# Designing a minibinder for protein-L-isoaspartate O-methyltransferase

The target is protein-L-isoaspartate O-methyltransferase from candidate phyla bacteria.

Target sequence: MTNESLIEELKREGYLKTPRIIEAFLSVDRRDFVPKELADESYRNTALPIGEGQTISQPLVVAFMLELLKPRAGQKMLDIGTGSGWVAGLLAELAGERGRVVSVERIAELSRAANKRLAPYGFVERGMLSLVLGDGTKGWPPEAPYDRIIAAAAGTSIPASWKEQLAVGGRIVAPMGSRIVMLEKRKDGGFREEAHEGFSFVPLIGDSK

Starting binder: MKEWFVYIIDSNNPDYGGNFDVNIMVILIEAPDDATEEEAREIAEKKAKKFLKKRGLDPSKYRLEVEEDR

The predicted pose of the binder on its target:
């Protein structure tokens, strides 16, 4: 199983379409964000445990969410729940040298691990990515507004802070229950909402709880 | 070389670790294997200044904490 074969599977299944997103998947190698003891599982289309009761998300879900998010070069983006750092890296690659990504993680051990995994990519040094330890339900006000907000999870609703920090014409994409939702901010301050069903979460490999 | 984490903390934050929201930017630096915490802090100050300036942020509004990765 290779990164290329995973990408071809996602393309064949219709979850990965946009050339720049495909290039980001190639450049920001999922294997760099998987614990070494699980390296042989890196390109399986499944979530994998990364410690602290958290996972690196299923590649299919990440691809679908990014295609729905429609990130563009030069945009400012907020990633809620850094986790392994993989999505933060994908966003940094997608935003490019003139863009900016802020990624927020509540768990210190995960934030430290993500810093180390992302260091070889140079995104932080080049000003493309800031890693923040904090409460993601509050967004990151110092750099608001954001063109794109993506989250690893949202409870029963999208926090008001994310809506407030979203630029006009911007998008929020987050899983909510068994759905993936997208909110797009209109000029009048209202939101257009899409809800996408049919996503199932596969059991975690190595999860003992 | 050993790695150190640098916590870049808004000087106006009233408390670390309490029920206050602490806005912490986290970066990674390298220092010599035999560096003291003081020597690592000097490297961290240079790196954090560059990090903050590149983001249009005023370094004088932040304080640093350092932690060796071990």
């Amino acid at each position: 199983m290779t990164n290329e074969s995973l990408i071809e599977e996602l393309k064949r299944e219709g979850y990965l379409k946009t050339p720049r997103i495909i290039e980001a998947f190639l450049s920001v190698d999922r294997r760099d964000f998987v614990p070494k003891e699980l390296a042989d599982e890196s390109y399986r289309n499944t979530a994998l445990p990364i410690g602290e009761g958290q996972t690196i998300s299923q590649p299919l879900v990440v691809a679908f969410m990014l295609e729905l998010l429609k990130p563009r070069a030069g945009q400012k983006m907020l990633d809620i729940g850094t986790g392994s750092g993989w999505v933060a890296g994908l966003l940094a690659e997608l935003a490019g040298e003139r863009g900016r990504v802020v990624s927020v993680e509540r768990i210190a051990e995960l934030s430290r691990a993500a810093n180390k995994r992302l260091a070889p990519y140079g995104f932080v040094e080049r000003g493309m990515l800031s890693l923040v330890l904090g409460d993601g339900t509050k967004g990151w006000p110092p750099e608001a507004p954001y063109d794109r907000i993506i989250a690893a999870a949202a409870g029963t609703s999208i926090p008001a802070s994310w809506k407030e920090q979203l630029a006009v014409g911007g998008r929020i994409v987050a899983p909510m229950g068994s759905r993936i939702v997208m909110l797009e901010k209109r000029k009048d301050g209202g939101f257009r909402e899409e809800a996408h069903e049919g996503f199932s979460f596969v059991p975690l490999i190595g999860d003992s709880k | 070389m050993k790695e150190w984490f640098v916590y870049i903390i808004d000087s106006n934050n009233p408390d670390y670790g309490g029920n206050f929201d602490v806005n912490i930017m986290v970066i990674l630096i390298e220092a010599p294997d035999d560096a003291t915490e003081e020597e690592a802090r000097e490297i961290a100050e240079k790196k954090a200044k560059k990090f903050l300036k590149k983001r249009g942020l005023d370094p004088s509004k932040y304080r640093l904490e350092v932690e060796e990765d071990r």

Every structure and binding change here comes from a model's prediction for each variant, not from measurement.

## The binder's sheet and helix

What happens when the binder has tyrosine in place of Leu28 and glutamate in place of Asp69? Predicted affinity is much lower. Strand residue Leu28 and loop residue Asp69 both lie against target Lys116, the aspartate forming a salt bridge. The variant cannot be placed reliably. Larger side chains may crowd the lysine, but either substitution could be responsible.

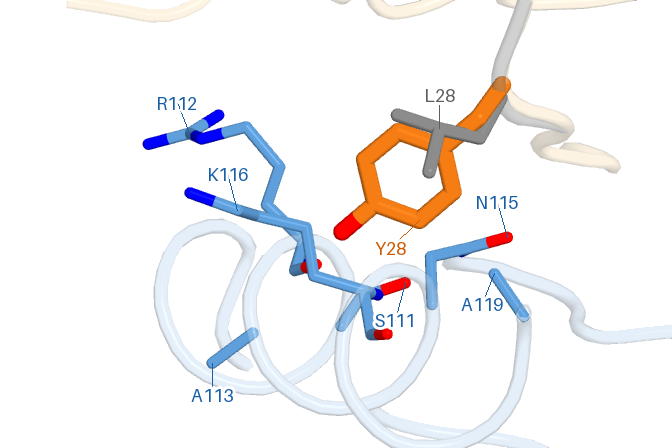
Tyrosine in place of Leu28, overlaid on the earlier pose near target Arg112, Asn115 and Lys116, with the old side chain gray, the new orange and the target blue. These views use one predicted model apiece and draw its polar contacts as dashes; the text follows the consensus of the predictions, so the two can differ.

What about tryptophan in place of Arg55, in the helix? This is computed to be strongly unfavorable. The arginine hydrogen-bonds to target Ser130 and the backbone of target Val124 and Leu129. A rigid indole probably cannot match that reach, and no dependable binding arrangement emerges.

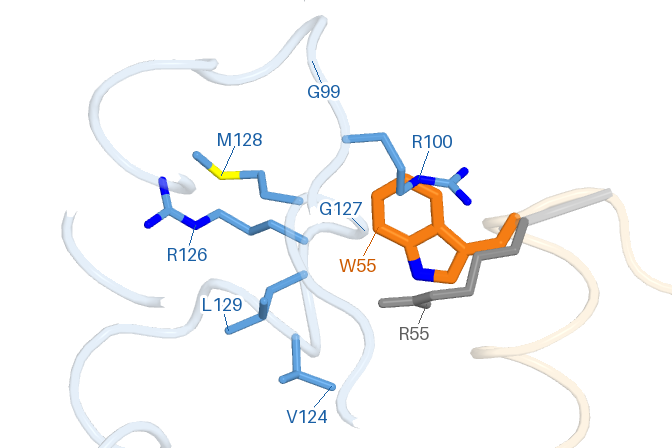
Tryptophan in place of Arg55, overlaid on the earlier pose near target Arg100, Val124 and Leu129.

Suppose two strand residues shrink, with aspartate in place of Glu3 and valine in place of Ile24? Predicted affinity is higher. Position 3 still only grazes target Lys116, and valine, well suited to strands, keeps the backbone pairing and packing with target Leu133. Binder Asn23 gains contacts with target Gly134 and Asp135, while binder Asp21 loses its salt bridge to target Lys138. The neighboring loop may settle better, though neither substitution can be credited alone. Both enter the parent sequence, the best design so far, on which each trial builds.

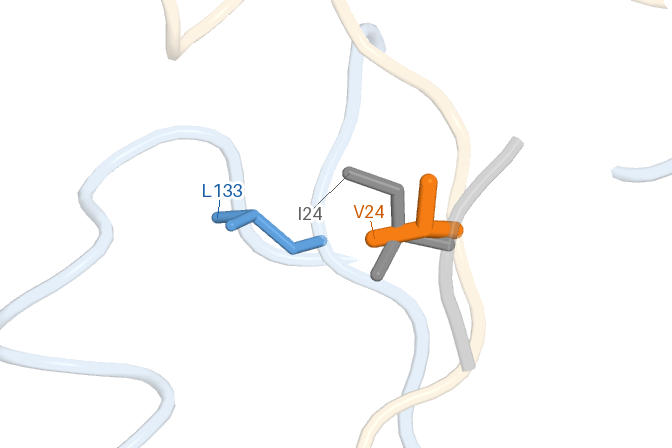
Valine in place of Ile24, beside target Leu133.

How does the binder fare with proline in place of Met25 and histidine in place of Arg55? Predicted affinity is far lower. Proline still touches target Trp140, but its constrained backbone suits strands poorly. Histidine trades arginine's hydrogen bonds for one to target Arg100, and binder Phe51 loses contact with target Val124. Either substitution could be costly.

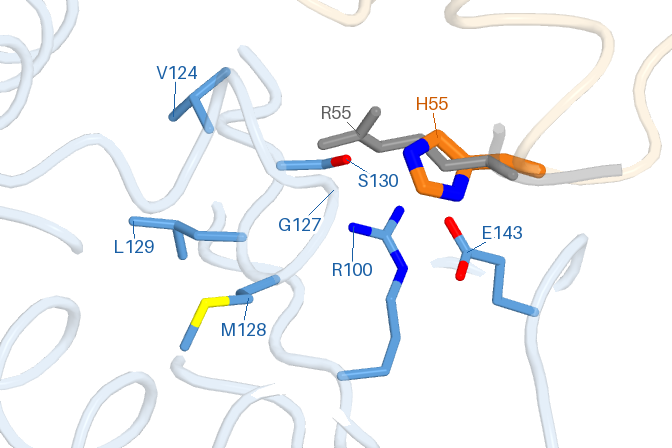
Histidine in place of Arg55, near target Arg100, Val124 and Ser130.

Does charge matter in the third strand, with glutamine in place of Glu67? The substitution is computed to be unfavorable. A salt bridge to target Arg112 becomes simple packing, and binder Asn23 loses its new contacts. Since the side chains are similar in size, charge probably matters here.

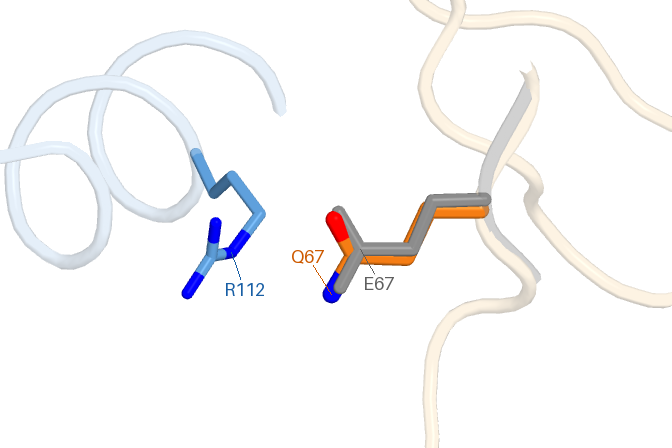
Glutamine in place of Glu67, beside target Arg112.

And leucine in place of Phe5, in the first strand? Predicted affinity is much lower. The ring rests against target Arg112 and Lys116, whose long, positive side chains suit an aromatic face. Leucine offers no such face, which may explain why its complex is uncertain.

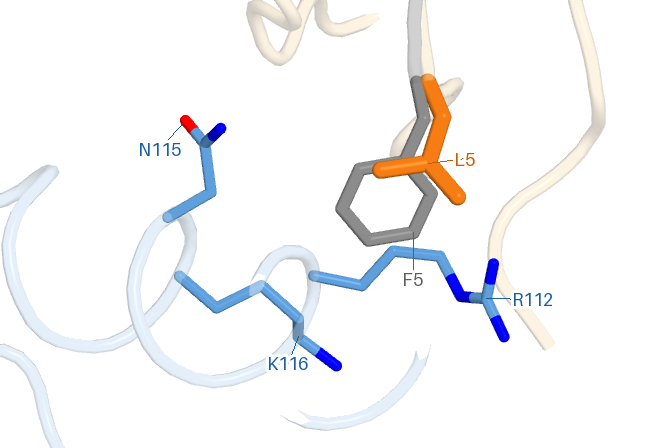
Leucine in place of Phe5, overlaid on the earlier pose near target Arg112, Asn115 and Lys116.

What follows from leucine in place of Val24, phenylalanine in place of Leu28 and alanine in place of Lys54? The combination is computed to be very unfavorable. In the parent sequence, these positions touch target Leu133, Lys116 and the Arg126–Gly127 pair, respectively. The variant has no trustworthy placement. An aromatic at position 28 again accompanies a large drop, but is never tried alone.

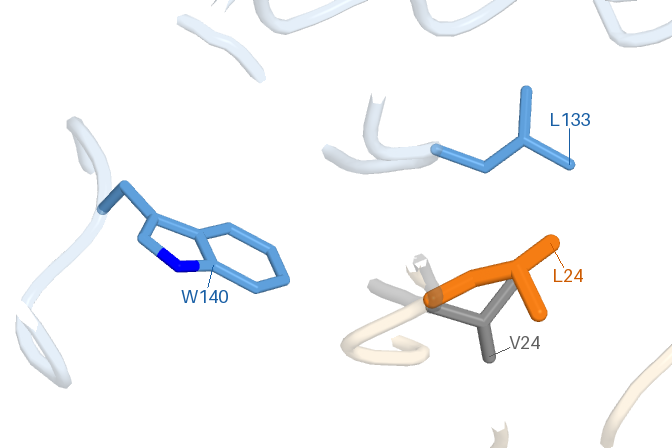
Leucine in place of Val24, near target Leu133 and Trp140.

Now consider lysine in place of loop residue Phe20 and glutamine in place of Arg55: which way does the prediction move? Predicted affinity is lower. Lysine only brushes target Asp135. Glutamine, like histidine, bonds to target Arg100 and gives up arginine's partners, perhaps because it is shorter. Binder Asp21 regains its salt bridge, while binder Lys47 loses one to target Glu125.

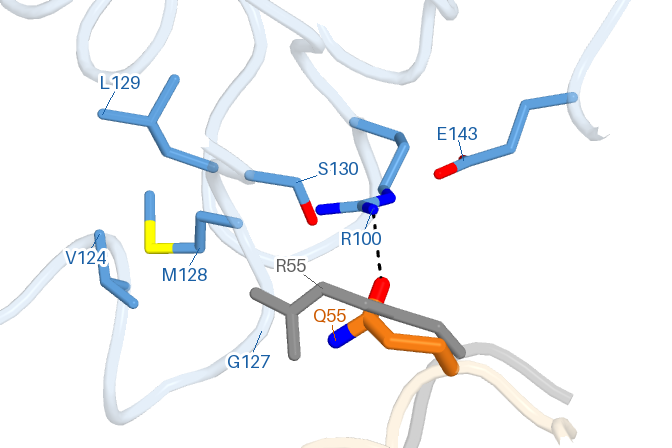
Glutamine in place of Arg55, near target Arg100, Leu129 and Ser130.

What do phenylalanine in place of Tyr7 and isoleucine in place of Val22 do? Together they are computed to be unfavorable. Without its hydroxyl, strand residue 7 loses a hydrogen bond to target Arg112 and lies against target Leu133. Position 22 remains peripheral, but binder Asn23 and Met25 lose contacts. The missing hydroxyl is a plausible, unproven cause.

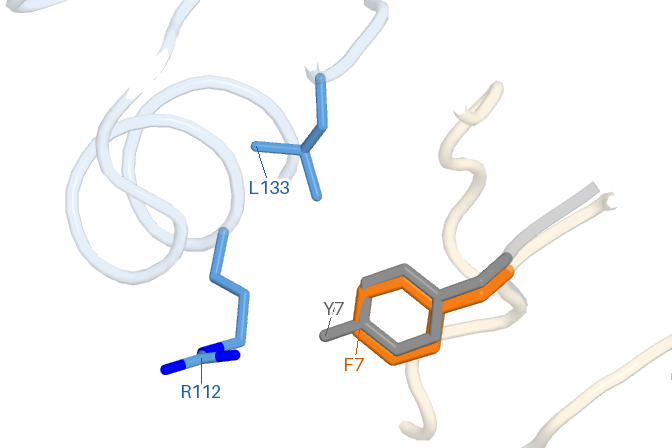
Phenylalanine in place of Tyr7, near target Arg112 and Leu133.

What does the helix make of leucine in place of Lys54? Predicted affinity is higher, and Leu54 joins the parent sequence. Leucine keeps the packing on target Arg126 and Gly127 and the backbone hydrogen bond to target Arg100. Removing a positive charge near two arginines may ease repulsion. Binder Ile27 now reaches target Val124, and binder Arg55 swaps its earlier hydrogen bonds for one to the backbone of target Val101.

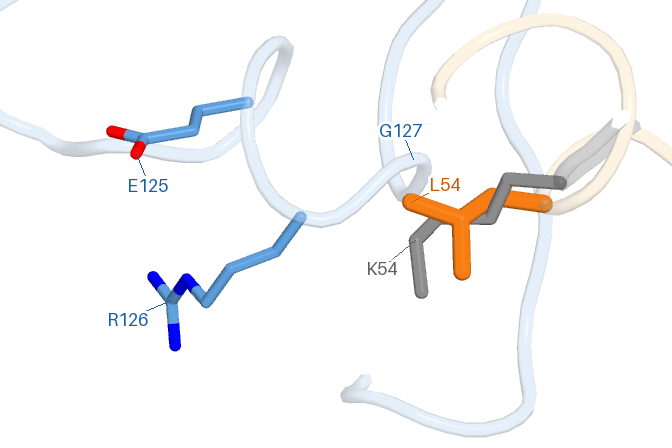
Leucine in place of Lys54, beside target Glu125, Arg126 and Gly127.

## The binder's loop and adjoining strand

How do lysine in place of Ser11 and aspartate in place of Asn23 compare with the parent sequence? Predicted affinity is lower. Position 11 makes no lasting target contact. Asn23 hydrogen-bonds to the backbone of target Asp135 and Gly139, whereas aspartate keeps only the packing on target Trp140. Binder Arg55 also reverts to its earlier partners.

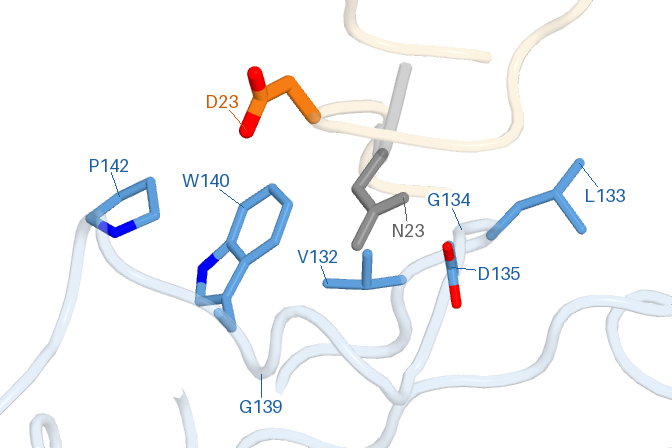
Aspartate in place of Asn23, near target Asp135, Gly139 and Trp140.

What if aspartate in place of Asn23 comes with lysine in place of Glu42 and tyrosine in place of Arg63? This trial is computed to be unfavorable. Positions 42 and 63 have no steady target partners, and Asp23 again retains only target Trp140. Losing the amide's hydrogen-bond donor and adding charge near target Asp135 might contribute.

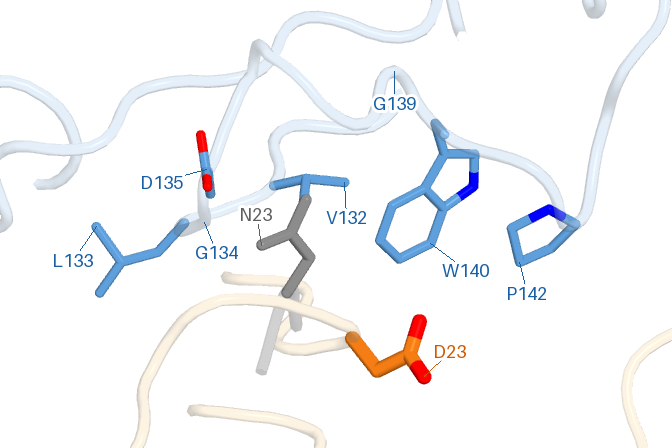
Aspartate in place of Asn23, near target Gly134, Asp135 and Trp140.

And aspartate in place of Asn23 with alanine in place of Ile9? Predicted affinity is about unchanged. Strand position 9 makes no lasting target contact, yet Asp23 now keeps target Gly134 and a hydrogen bond to the Asp135 backbone. Aspartate's effect therefore seems to depend on how the loop sits, rather than on charge alone.

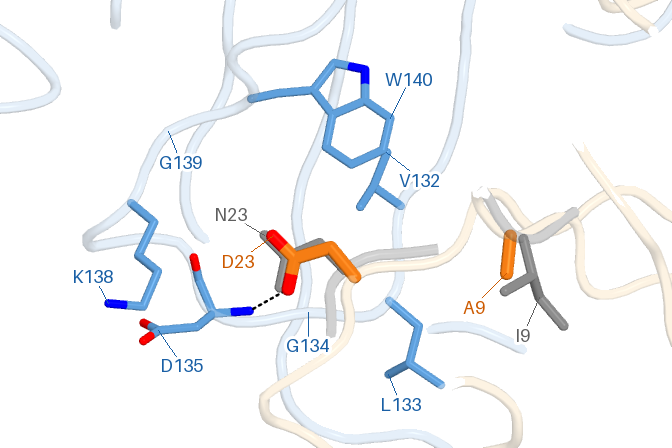
Aspartate in place of Asn23 and alanine in place of Ile9, with target Gly134, Asp135 and Trp140.

What comes of aspartate in place of Met25? It is computed to be strongly unfavorable, and the complex becomes uncertain. Methionine lays a flexible, nonpolar chain against target Trp140. A short carboxylate would probably forfeit that packing and be costly to shield from water.

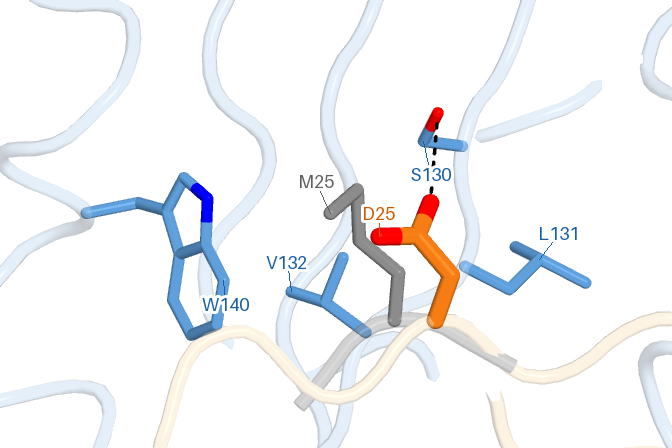
Aspartate in place of Met25, near target Val132 and Trp140.

What about glutamate in place of Asn13, proline in place of Phe20 and lysine in place of Glu42? Predicted affinity is higher, and all three pass into the parent sequence. None steadily touches the target. Binder Asp21 gains a backbone hydrogen bond to target Lys138, while binder Asn23 loses target Val132 and Gly139. Proline may stiffen the loop, but the contacts do not clearly explain the gain.

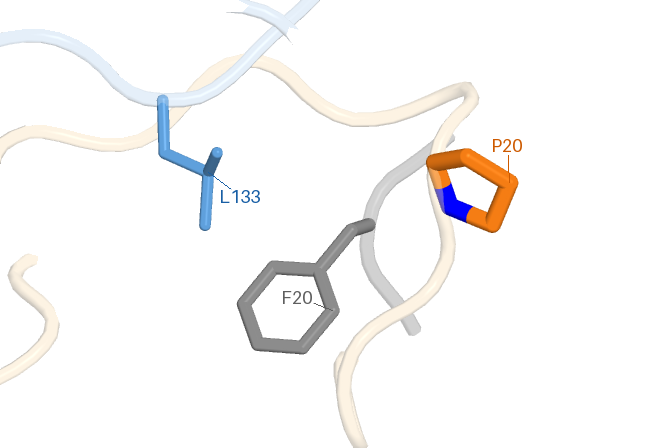
Proline in place of Phe20, with target Leu133.

## The flanks of the interface

How does histidine in place of Phe5 fare? Predicted affinity is lower. Histidine still meets target Arg112 and Lys116, although binder Ile27 loses target Val124. Its penalty is milder than leucine's in an earlier parent sequence, suggesting that a flat ring helps and a larger, less polar one helps more.

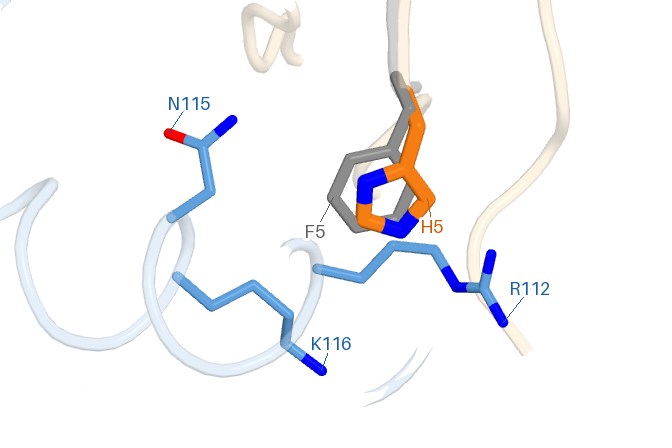
Histidine in place of Phe5, beside target Arg112, Asn115 and Lys116.

What results from serine in place of Asn23, alanine in place of Arg55 and isoleucine in place of Leu57? The set is computed to be highly unfavorable. Serine loses the hydrogen bond to target Asp135. Alanine gives up a salt bridge to target Glu143 and bonds to the backbone of target Val101, Gly127 and Met128. Isoleucine scarcely reaches target Glu143, against which leucine rested. All three losses may contribute.

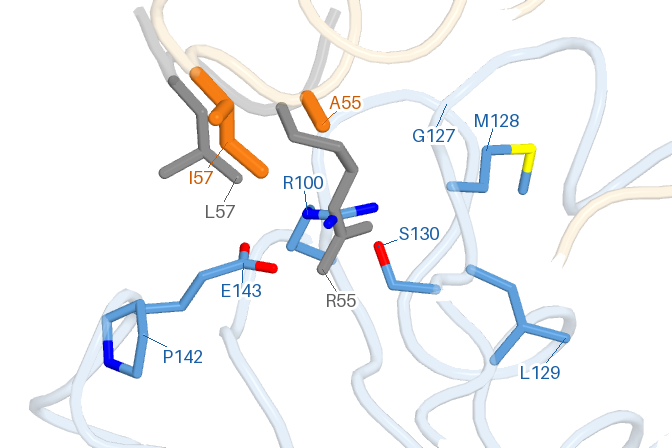
Alanine in place of Arg55 and isoleucine in place of Leu57, near target Arg100, Gly127 and Glu143.

## What the target asks of a binder

The best design carries Asp3, Glu13, Pro20, Val24, Lys42 and Leu54. Its interface is confidently modelled, and its predicted affinity is much higher than the starting binder's.

Final binder: MKDWFVYIIDSNEPDYGGNPDVNVMVILIEAPDDATEEEARKIAEKKAKKFLKLRGLDPSKYRLEVEEDR

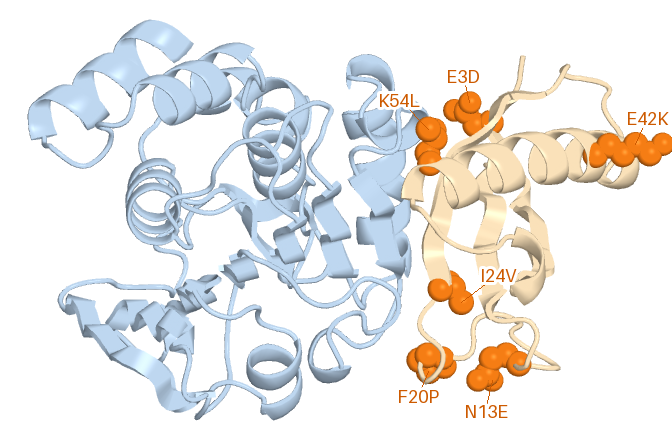
The final complex, with the target pale blue, the binder pale orange and side chains that differ from the start as orange spheres.

The predictions favor a binder strand that pairs through positions 24 and 26 with target Leu133 and Leu131, with nonpolar Met25 against target Trp140. Beside it, binder Asn23 reaches the target's Asp135 backbone, where aspartate at best breaks even. Around target Arg112 and Lys116, they favor binder Phe5's aromatic face and Glu67's negative charge and, less certainly, retaining Tyr7, Leu28 and Asp69.

In the binder's helix, the predictions favor leucine over lysine at position 54 and a long, hydrogen-bonding arginine at 55. They argue against replacing Arg55, putting aspartate at 25, neutralizing Glu67 or removing Phe5's ring, and suggest caution with proline at 25 or aromatics at 28.